# Fitting an antibody to a MerR family regulator

How does one binding site accommodate both oil and charge? Our target, a bacterial MerR family transcriptional regulator, presents a largely helical surface where leucines, a valine and a tyrosine lie among arginines and glutamates. An antibody must cover the nonpolar parts without stranding the charges away from water.

The target sequence: MANTHKGKPLFMISVVSEMLDIHPQTLRLYEREGLIVPSRTEGNTRLYSEEDIERLRTILSLTRDLGVNLAGVEVILSMRDKMEQMQRVMMEMMNYIQSHMAREAENAKTNSGSSLVRASKGDLVKAED

The starting antibody Fv: VH: EVQLVQSGAEVKKPGESLKISCKGSGYTFTDHDIGWVRQMPGKGLEWMGIIDPGLGLIRYSPSFQGQVTISADKSITTAYLQWSSLKASDTAMYYCARNAGRILFAYWGQGTLVTVSS VL: DIVMTQTPLSSPVTLGQPASISCRSSQSLLTSDGETYLSWLQQRPGQPPRLLIYDVSKRVSGVPDRFSGSGAGTDFTLKISRVEAEDVGVYYCMQAREETITFGGGTKVEIK

This is the structural model for those sequences.
């Protein structure tokens, strides 16, 4: 049965075991090996987030479907973690650029007597995607 | 259908090495853990260890840690149990067993009788 | 490790009569996650073990409904409502609470 934390569902080990068709001992082994780190209740019950389940699906896809061994899984997950971090940094940089361009477009409107065409189109940041 | 076919009976002398096999068929080998269970003559069952052949993760029973080596070869869908130096006390029937998802040891091999004597 | 103690060691039973096998663990098999991983195996003479019951009371597909499991905590029971000739063999409980797997010592069911 799923629990909720900050509006996101959380899942008990028995539910995750059924969803992924793996034994709870295997899930506990994955935790011990550092492949997954579920949160815990005050009573020490494991709770898996949607992000945890997606990480588990990735592990299973790499092992079951692609034949990747443990060392390869660890490398791939580390690379994914680093790529996600870089993506967050890029998104923060894009947000910063957009806010500065919005301020510059606003400033150009206040000075519009001299440069309307420039302010409306200019060298705006390329579309993200 | 799911099948676990074990290698044939072995007669060995103390100090010899041995590697017995358990070939899985009828399923995707890397999807399910395989364990090894010992049964000494006239005795009960003893869990020796279990392997996740997808990740290569192995758990040993404390009684068997350092006594045997469990391994698997994904390319030929085969799990192994290995001794570097057999003892007479290793005389036993050895079974492999596979999980069925969250059901522990749902499928069993036919067993491999290992006899270690001078 | 968790020690599993089975009683009786031997259970001679008249054909068609019930049999009851007890399994006691040295500590509670209830996990912090609310699960109990207790199974029952049957080993007929000359055959490998066969899984009958998992998660205390759930029968494996193809296991007759005369087999039932019950229990909680440290005390578990396998019952055979009407023993048939094919039920002769040794029955083992098996626990998988944490990282280890341990078996009971076995109970021999035989027709008297």
């Amino acid at each position: 049965m799923a629990n909720t934390h900050k509006g996101k569902p959380l899942f008990m080990i028995s539910v995750v075991s059924e969803m992924l068709d793996i034994h709870p001992q295997t899930l506990r082994l994955y935790e011990r090996e550092g492949l997954i780190v579920p949160s815990r209740t005050e009573g020490n019950t494991r709770l898996y987030s949607e992000e945890d389940i997606e990480r588990l699906r990735t592990i299973l896809s790499l092992t079951r479907d692609l034949g990747v061994n443990l060392a390869g899984v660890e490398v791939i997950l580390s690379m994914r973690d680093k790529m996600e971090q870089m993506q967050r940094v890029m998104m923060e940089m894009m947000n910063y650029i957009q806010s500065h361009m919005a301020r510059e477009a606003e400033n150009a409107k206040t000075n519009s007597g001299s440069s309307l065409v420039r302010a409306s189109k200019g060298d705006l940041v390329k579309a993200e995607d | 259908e799911v099948q676990l076919v074990q290698s044939g009976a072995e007669v060995k002398k103390p100090g010899e090495s041995l590697k017995i096999s358990c070939k899985g068929s009828g399923y995707t080998f890397t999807d399910h853990d395989i364990g090894w269970v010992r049964q000494m003559p006239g005795k009960g069952l003893e869990w020796m260890g279990i392997i996740d052949p997808g990740l290569g993760l192995i758990r040993y029973s404390p009684s068997f840690q350092g006594q045997v080596t469990i391994s698997a070869d994904k390319s030929i869908t085969t799990a192994y149990l290995q001794w570097s130096s057999l003892k007479a006390s290793d005389t036993a029937m050895y079974y492999c067993a596979r999980n069925a998802g969250r059901i522990l040891f749902a499928y069993w091999g036919q067993g491999t009788l290992v006899t270690v004597s001078s | 490790d968790i020690v599993m103690t089975q009683t009786p060691l031997s259970s001679p039973v008249t054909l068609g009569q019930p049999a009851s096998i007890s399994c006691r663990s040295s500590q509670s098999l209830l996990t912090s996650d609310g699960e109990t991983y207790l199974s029952w195996l049957q080993q007929r003479p000359g055959q490998p073990p066969r899984l009958l019951i998992y998660d205390v009371s759930k029968r494996v597909s193809g296991v007759p409904d005369r087999f039932s499991g019950s229990g909680a905590g440290t005390d578990f029971t396998l019952k055979i409502s009407r023993v048939e000739a094919e039920d002769v063999g040794v029955y083992y409980c098996m626990q998988a609470r944490e990282e280890t797997i341990t078996f009971g010592g076995g109970t021999k069911v035989e027709i008297k």

Every structure and effect here comes from computational prediction, with nothing measured in an assay. Numbering is sequential along each chain, and each variant is built on, and compared with, the working design, the best so far.

## Heavy-chain Gly54Arg and Arg59His

We begin in CDR-H2, where Gly54 grazes target Thr63 and Val68, and Arg59 hydrogen-bonds to target Gln25. The predicted effect is neutral, so we keep the starting design.

Arg54 rests against target Leu60 and Thr63, and His59 bonds to target Arg32. Hydrogen bonds to target Arg64 and Gly67 disappear elsewhere, perhaps cancelling the gains.

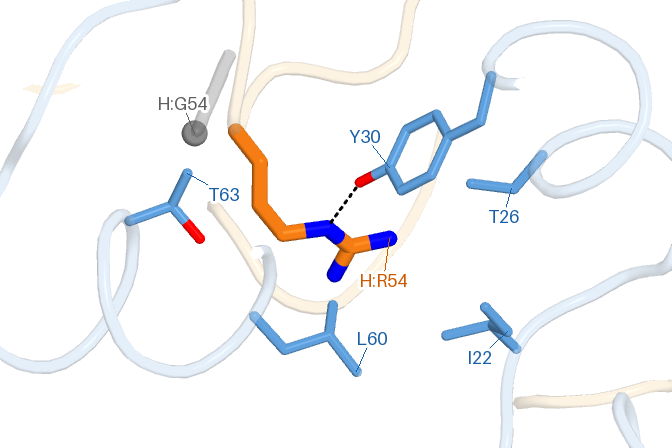
Heavy-chain Gly54Arg, old residue gray and new orange, with target residues including Leu60 and Thr63 in blue. Only one of the repeated predictions is pictured each time, with dashes for its possible hydrogen bonds; the text counts only contacts that most of the models share.

## Heavy-chain Leu55Tyr and Asn99Gln, light-chain Glu35Arg

Leu55, in CDR-H2, nestles among target Tyr30, Thr63, Leu70 and Val73. Asn99 in CDR-H3 brushes target His23, while Glu35 in CDR-L1 hydrogen-bonds to target Ser14.

Here the predicted effect is negative, and the antibody cannot be placed reliably. Tyrosine may be too large for that nonpolar patch, though any of these mutations could be responsible.

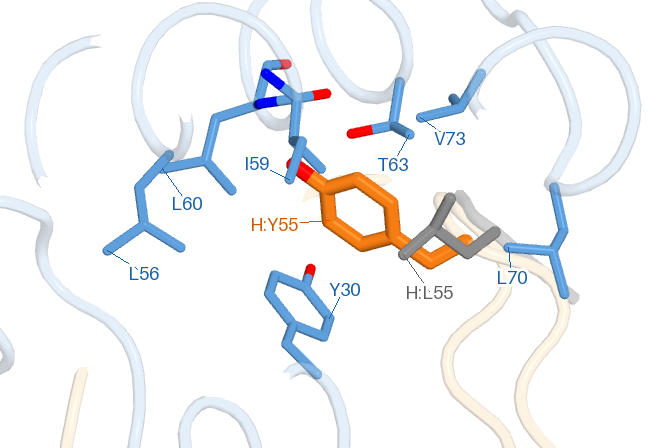
Heavy-chain Leu55Tyr laid onto the earlier pose, near target Tyr30, Thr63, Leu70 and Val73.

## Light-chain Ile101His

This CDR-L3 isoleucine only skims target Gln25. Replacing it has a negative predicted effect, leaving no dependable binding geometry. So faint a contact does not explain the loss.

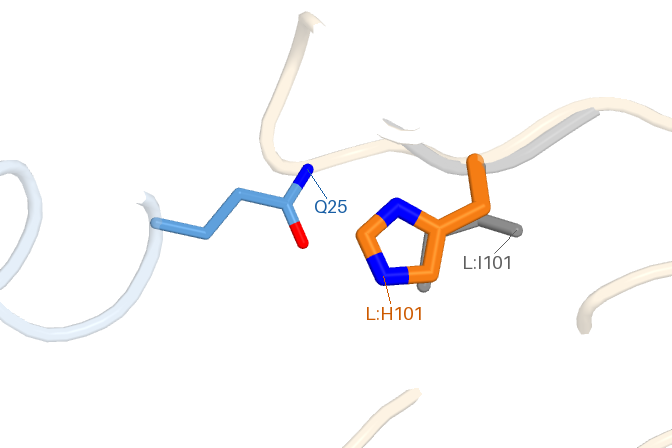
Light-chain Ile101His overlaid on the earlier pose beside target Gln25.

## Heavy-chain Asp31Asn and Asp33Gly

In CDR-H1, Asp31 forms a salt bridge with target Arg64, and Asp33 hydrogen-bonds to target Thr26. The predicted effect is positive, and both mutations enter the working design.

Asn31 still leans on target Arg64. Gly33 makes no stable contact, but heavy-chain Asp52 now packs against target Thr26 while losing its bond to target Tyr30. Shedding a partly buried carboxylate may lower the cost of excluding water, although we cannot separate the mutations.

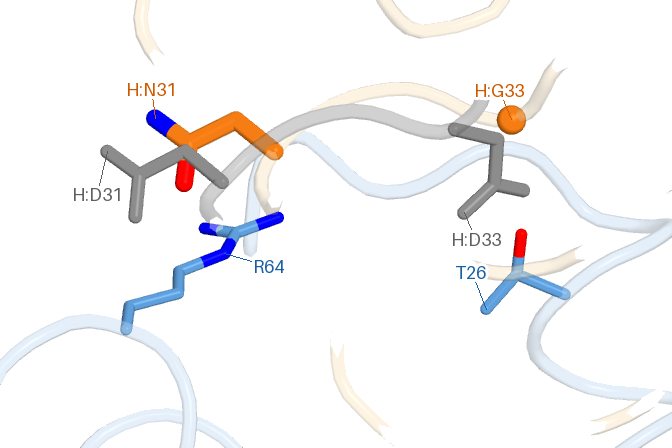
Heavy-chain Asp31Asn and Asp33Gly with target Thr26 and Arg64.

## Light-chain Arg97Lys

Arg97, in CDR-L3, hydrogen-bonds through its backbone to target Arg28. The prediction is essentially unchanged, and the working design stays. Lysine hardly reaches that target arginine, suggesting the bond is dispensable.

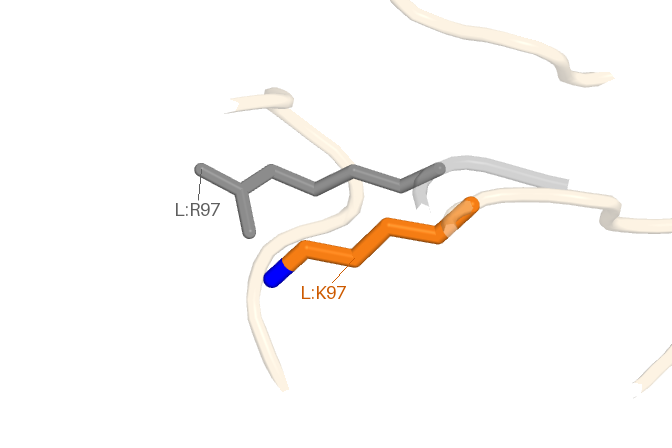
Light-chain Arg97Lys, with no target residue close enough to draw.

## Heavy-chain Ile58Thr, light-chain Glu35Met, Arg97Lys and Glu99Asp

Arg97Lys returns with company. Ile58 in CDR-H2 grazes target Leu29, Glu35 lies against target Ser14, and Glu99 in CDR-L3 pairs with target Arg32. Together they have a positive predicted effect, and we carry all four forward.

The shorter Asp99 switches its salt bridge to target Arg28, and its backbone bonds to target Gln25. Met35 and Thr58 keep their predecessors' contacts, while Lys97 again makes little contact. The new charge pairing is a plausible cause, but it is not isolated.

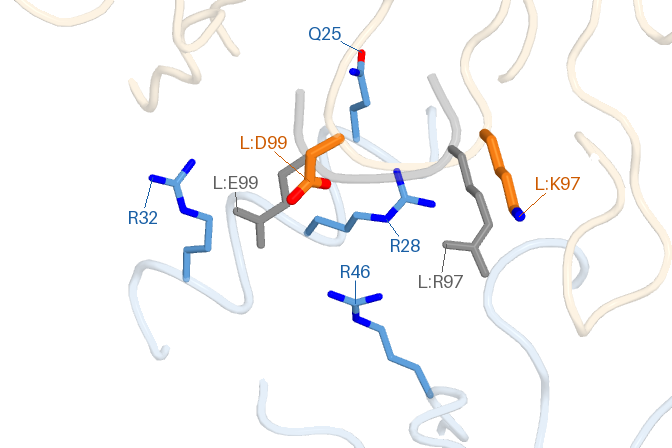
Light-chain Glu99Asp and Arg97Lys with target Gln25, Arg28 and Arg32.

## Heavy-chain Ile103Ser, light-chain Met35Asn

Ile103 in CDR-H3 lightly touches target His23, and Met35 covers target Ser14. The predicted effect comes out negative.

Asn35 gains a hydrogen bond to that serine and Ser103 remains peripheral, but light-chain Asp99 loses its bonds to target Gln25 and Arg28. That loss may outweigh the gain.

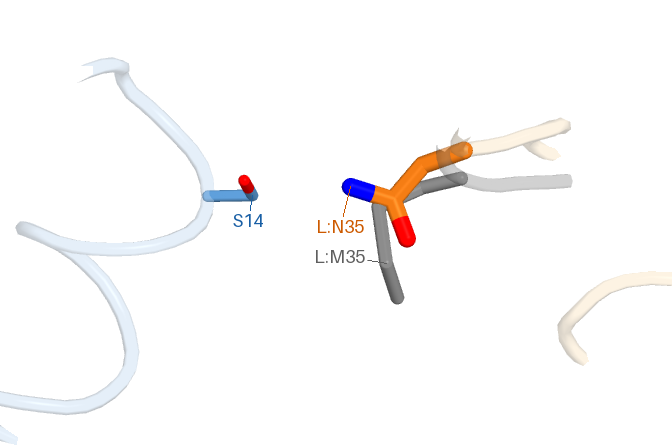
Light-chain Met35Asn beside target Ser14.

## Heavy-chain Asp52Glu

Back in CDR-H2, Asp52 sits against target Thr26. Adding one methylene has a positive predicted effect, so glutamate joins the working design.

Glu52 keeps that contact and also packs against and hydrogen-bonds to target Tyr30. Elsewhere, heavy-chain Lys74 bonds to the backbone of target Gly67, and heavy-chain Arg102 engages target Glu18 and Asp21. With charge unchanged, reach is the likely explanation.

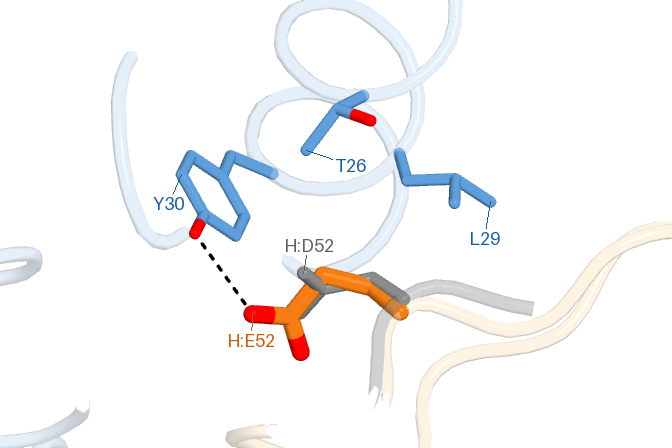
Heavy-chain Asp52Glu with target Thr26, Leu29 and Tyr30.

## Heavy-chain Gly54Arg, Thr58Asn, Arg59Ile and Leu104Ile

Gly54 and Thr58 make only glancing contacts. Arg59 lies against target Arg32 despite their like charges, and Leu104 in CDR-H3 covers target His23. The predicted effect is strongly negative.

Arg54 bonds to target Thr63 but approaches target Arg64, which loses its contacts with heavy-chain Asn31. Ile59 shifts to target Gln25 and Leu29, while Asn58 and Ile104 change little. Both Gly54Arg variants disturb contacts at target Arg64 and Gly67, but the earlier one is neutral, so context probably matters.

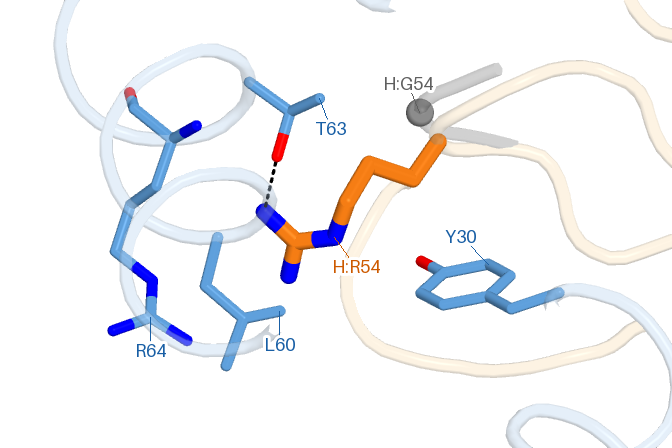
Heavy-chain Gly54Arg with target Leu60, Thr63 and Arg64.

## Heavy-chain Asn31Gly and Arg102Pro, light-chain Asp33Tyr

Asn31 contacts target Arg64, Arg102 in CDR-H3 forms a salt bridge with target Glu18, and Asp33 in CDR-L1 hydrogen-bonds to target Ser14. We get a positive predicted effect and keep all three.

Tyr33 spreads across target Met12, Ile13, Ser14 and Thr45. Gly31 retains the backbone bond to target Arg64, and Pro102 rests on target Glu18 and Asp21. Broader packing may repay the lost polar bonds, though credit belongs to the group.

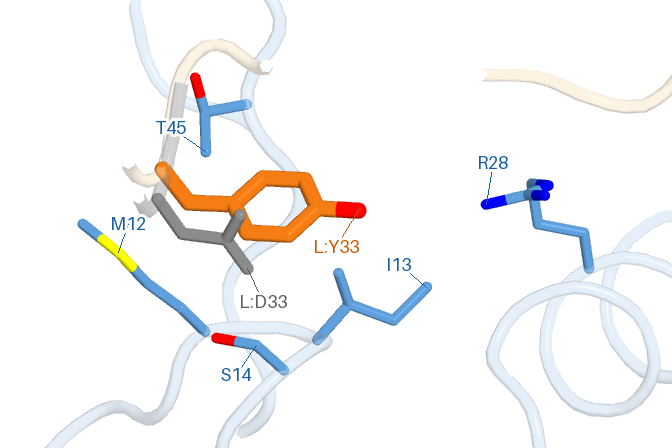
Light-chain Asp33Tyr with target Met12, Ile13, Ser14 and Thr45.

## Heavy-chain Thr58Ile, light-chain Ile101His

Thr58 skims target Leu29, and Ile101 now packs against target Gln25. For this pair, the predicted effect is negative.

Ile58 remains marginal. His101 adds a hydrogen bond to target Gln25, but light-chain Glu98 loses its backbone bond to target Arg28. Histidine also fares worse alone, so it may fit this loop poorly.

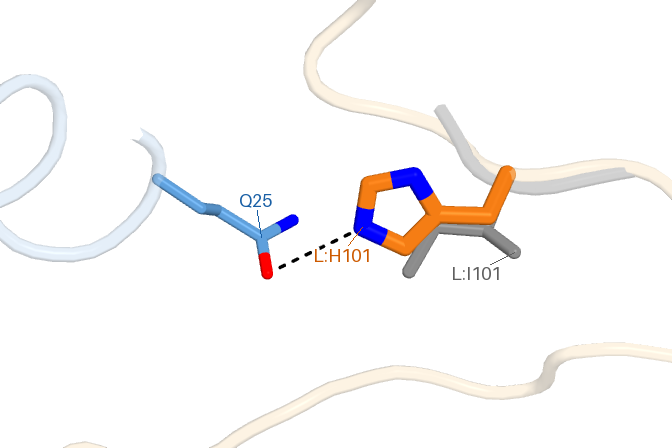
Light-chain Ile101His beside target Gln25.

## Heavy-chain Leu57Trp and Gly101Leu, light-chain Ala96Tyr and Asp99His

Leu57 in CDR-H2 meets target Leu29, Tyr30 and Glu33, and Gly101 in CDR-H3 bonds backbone to backbone with target His23. In CDR-L3, Ala96 brushes target Arg28, while Asp99 pairs with it.

The predicted effect is sharply negative, and no trustworthy complex emerges. Added bulk and removal of the acid are both reasonable suspects.

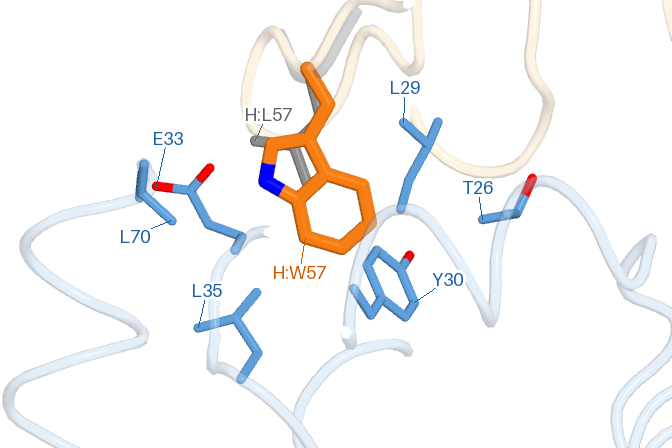
Heavy-chain Leu57Trp superimposed on the earlier pose, near target Leu29, Tyr30 and Glu33.

## Heavy-chain Glu52Tyr and Gly54Gln, light-chain Tyr33Val

Glu52 bonds to target Tyr30, Gly54 grazes target Thr63 and Val68, and Tyr33 covers the patch around target Ile13. A large negative predicted effect follows, with the antibody's placement unresolved. Losing both the glutamate's bond and the light-chain ring's packing could explain it.

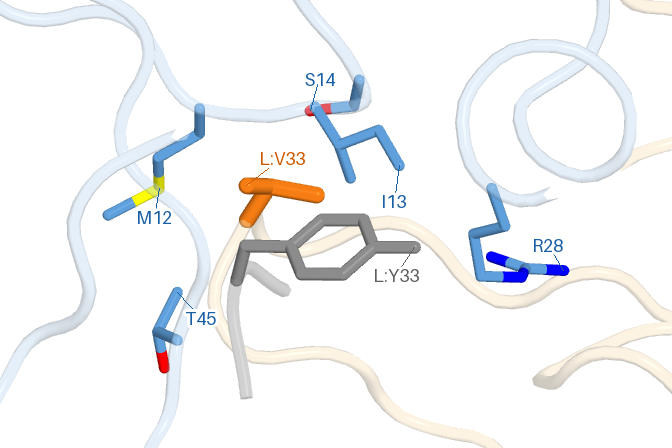
Light-chain Tyr33Val laid onto the earlier pose, near target Met12, Ile13, Ser14 and Thr45.

## Heavy-chain Leu104Asn

Leu104 lies against target His23. Making it polar has a negative predicted effect.

Asn104 keeps the contact and adds a hydrogen bond, yet packing against target Asp21, Pro24 and Gln25 falls away elsewhere. Leucine may help seat the neighbouring loops.

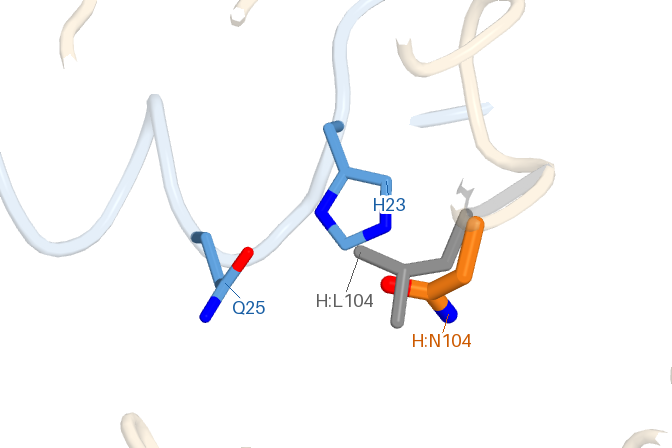
Heavy-chain Leu104Asn with target His23 and Gln25.

## What this target wants

The best design carries heavy-chain Asp31Gly, Asp33Gly, Asp52Glu, Ile58Thr and Arg102Pro, with light-chain Asp33Tyr, Glu35Met, Arg97Lys and Glu99Asp. Relative to the start, the predicted effect is strongly positive, although confidence in the modelled interface is moderate.

Its sequence: VH: EVQLVQSGAEVKKPGESLKISCKGSGYTFTGHGIGWVRQMPGKGLEWMGIIEPGLGLTRYSPSFQGQVTISADKSITTAYLQWSSLKASDTAMYYCARNAGPILFAYWGQGTLVTVSS VL: DIVMTQTPLSSPVTLGQPASISCRSSQSLLTSYGMTYLSWLQQRPGQPPRLLIYDVSKRVSGVPDRFSGSGAGTDFTLKISRVEAEDVGVYYCMQAKEDTITFGGGTKVEIK

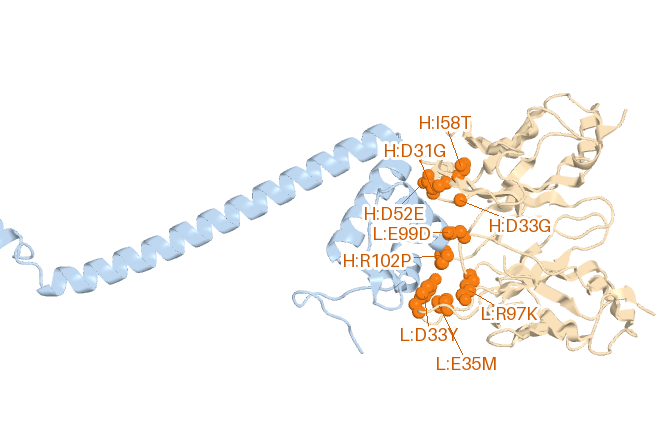
The final complex, target pale blue and antibody pale orange, with side chains that differ from the start as orange spheres.

On the heavy chain, the predictions favor Glu52 reaching target Tyr30 and nonpolar Leu104 against target His23, each supported by a single mutation. Grouped mutations suggest keeping Leu55 and Leu57 on the target's hydrophobic patch, and glycines at heavy-chain positions 54 and 101.

On the light chain, they favor isoleucine over histidine at 101, beside target Gln25. More tentatively, they favor aromatic Tyr33 over target Met12 and Ile13, Met35 against target Ser14, and a short acid at 99 facing target Arg28.

They discourage loading CDR-H2 with bulky side chains, and swapping nonpolar residues for polar ones just to gain a hydrogen bond. In these predictions, such bonds repeatedly come with lost contacts elsewhere.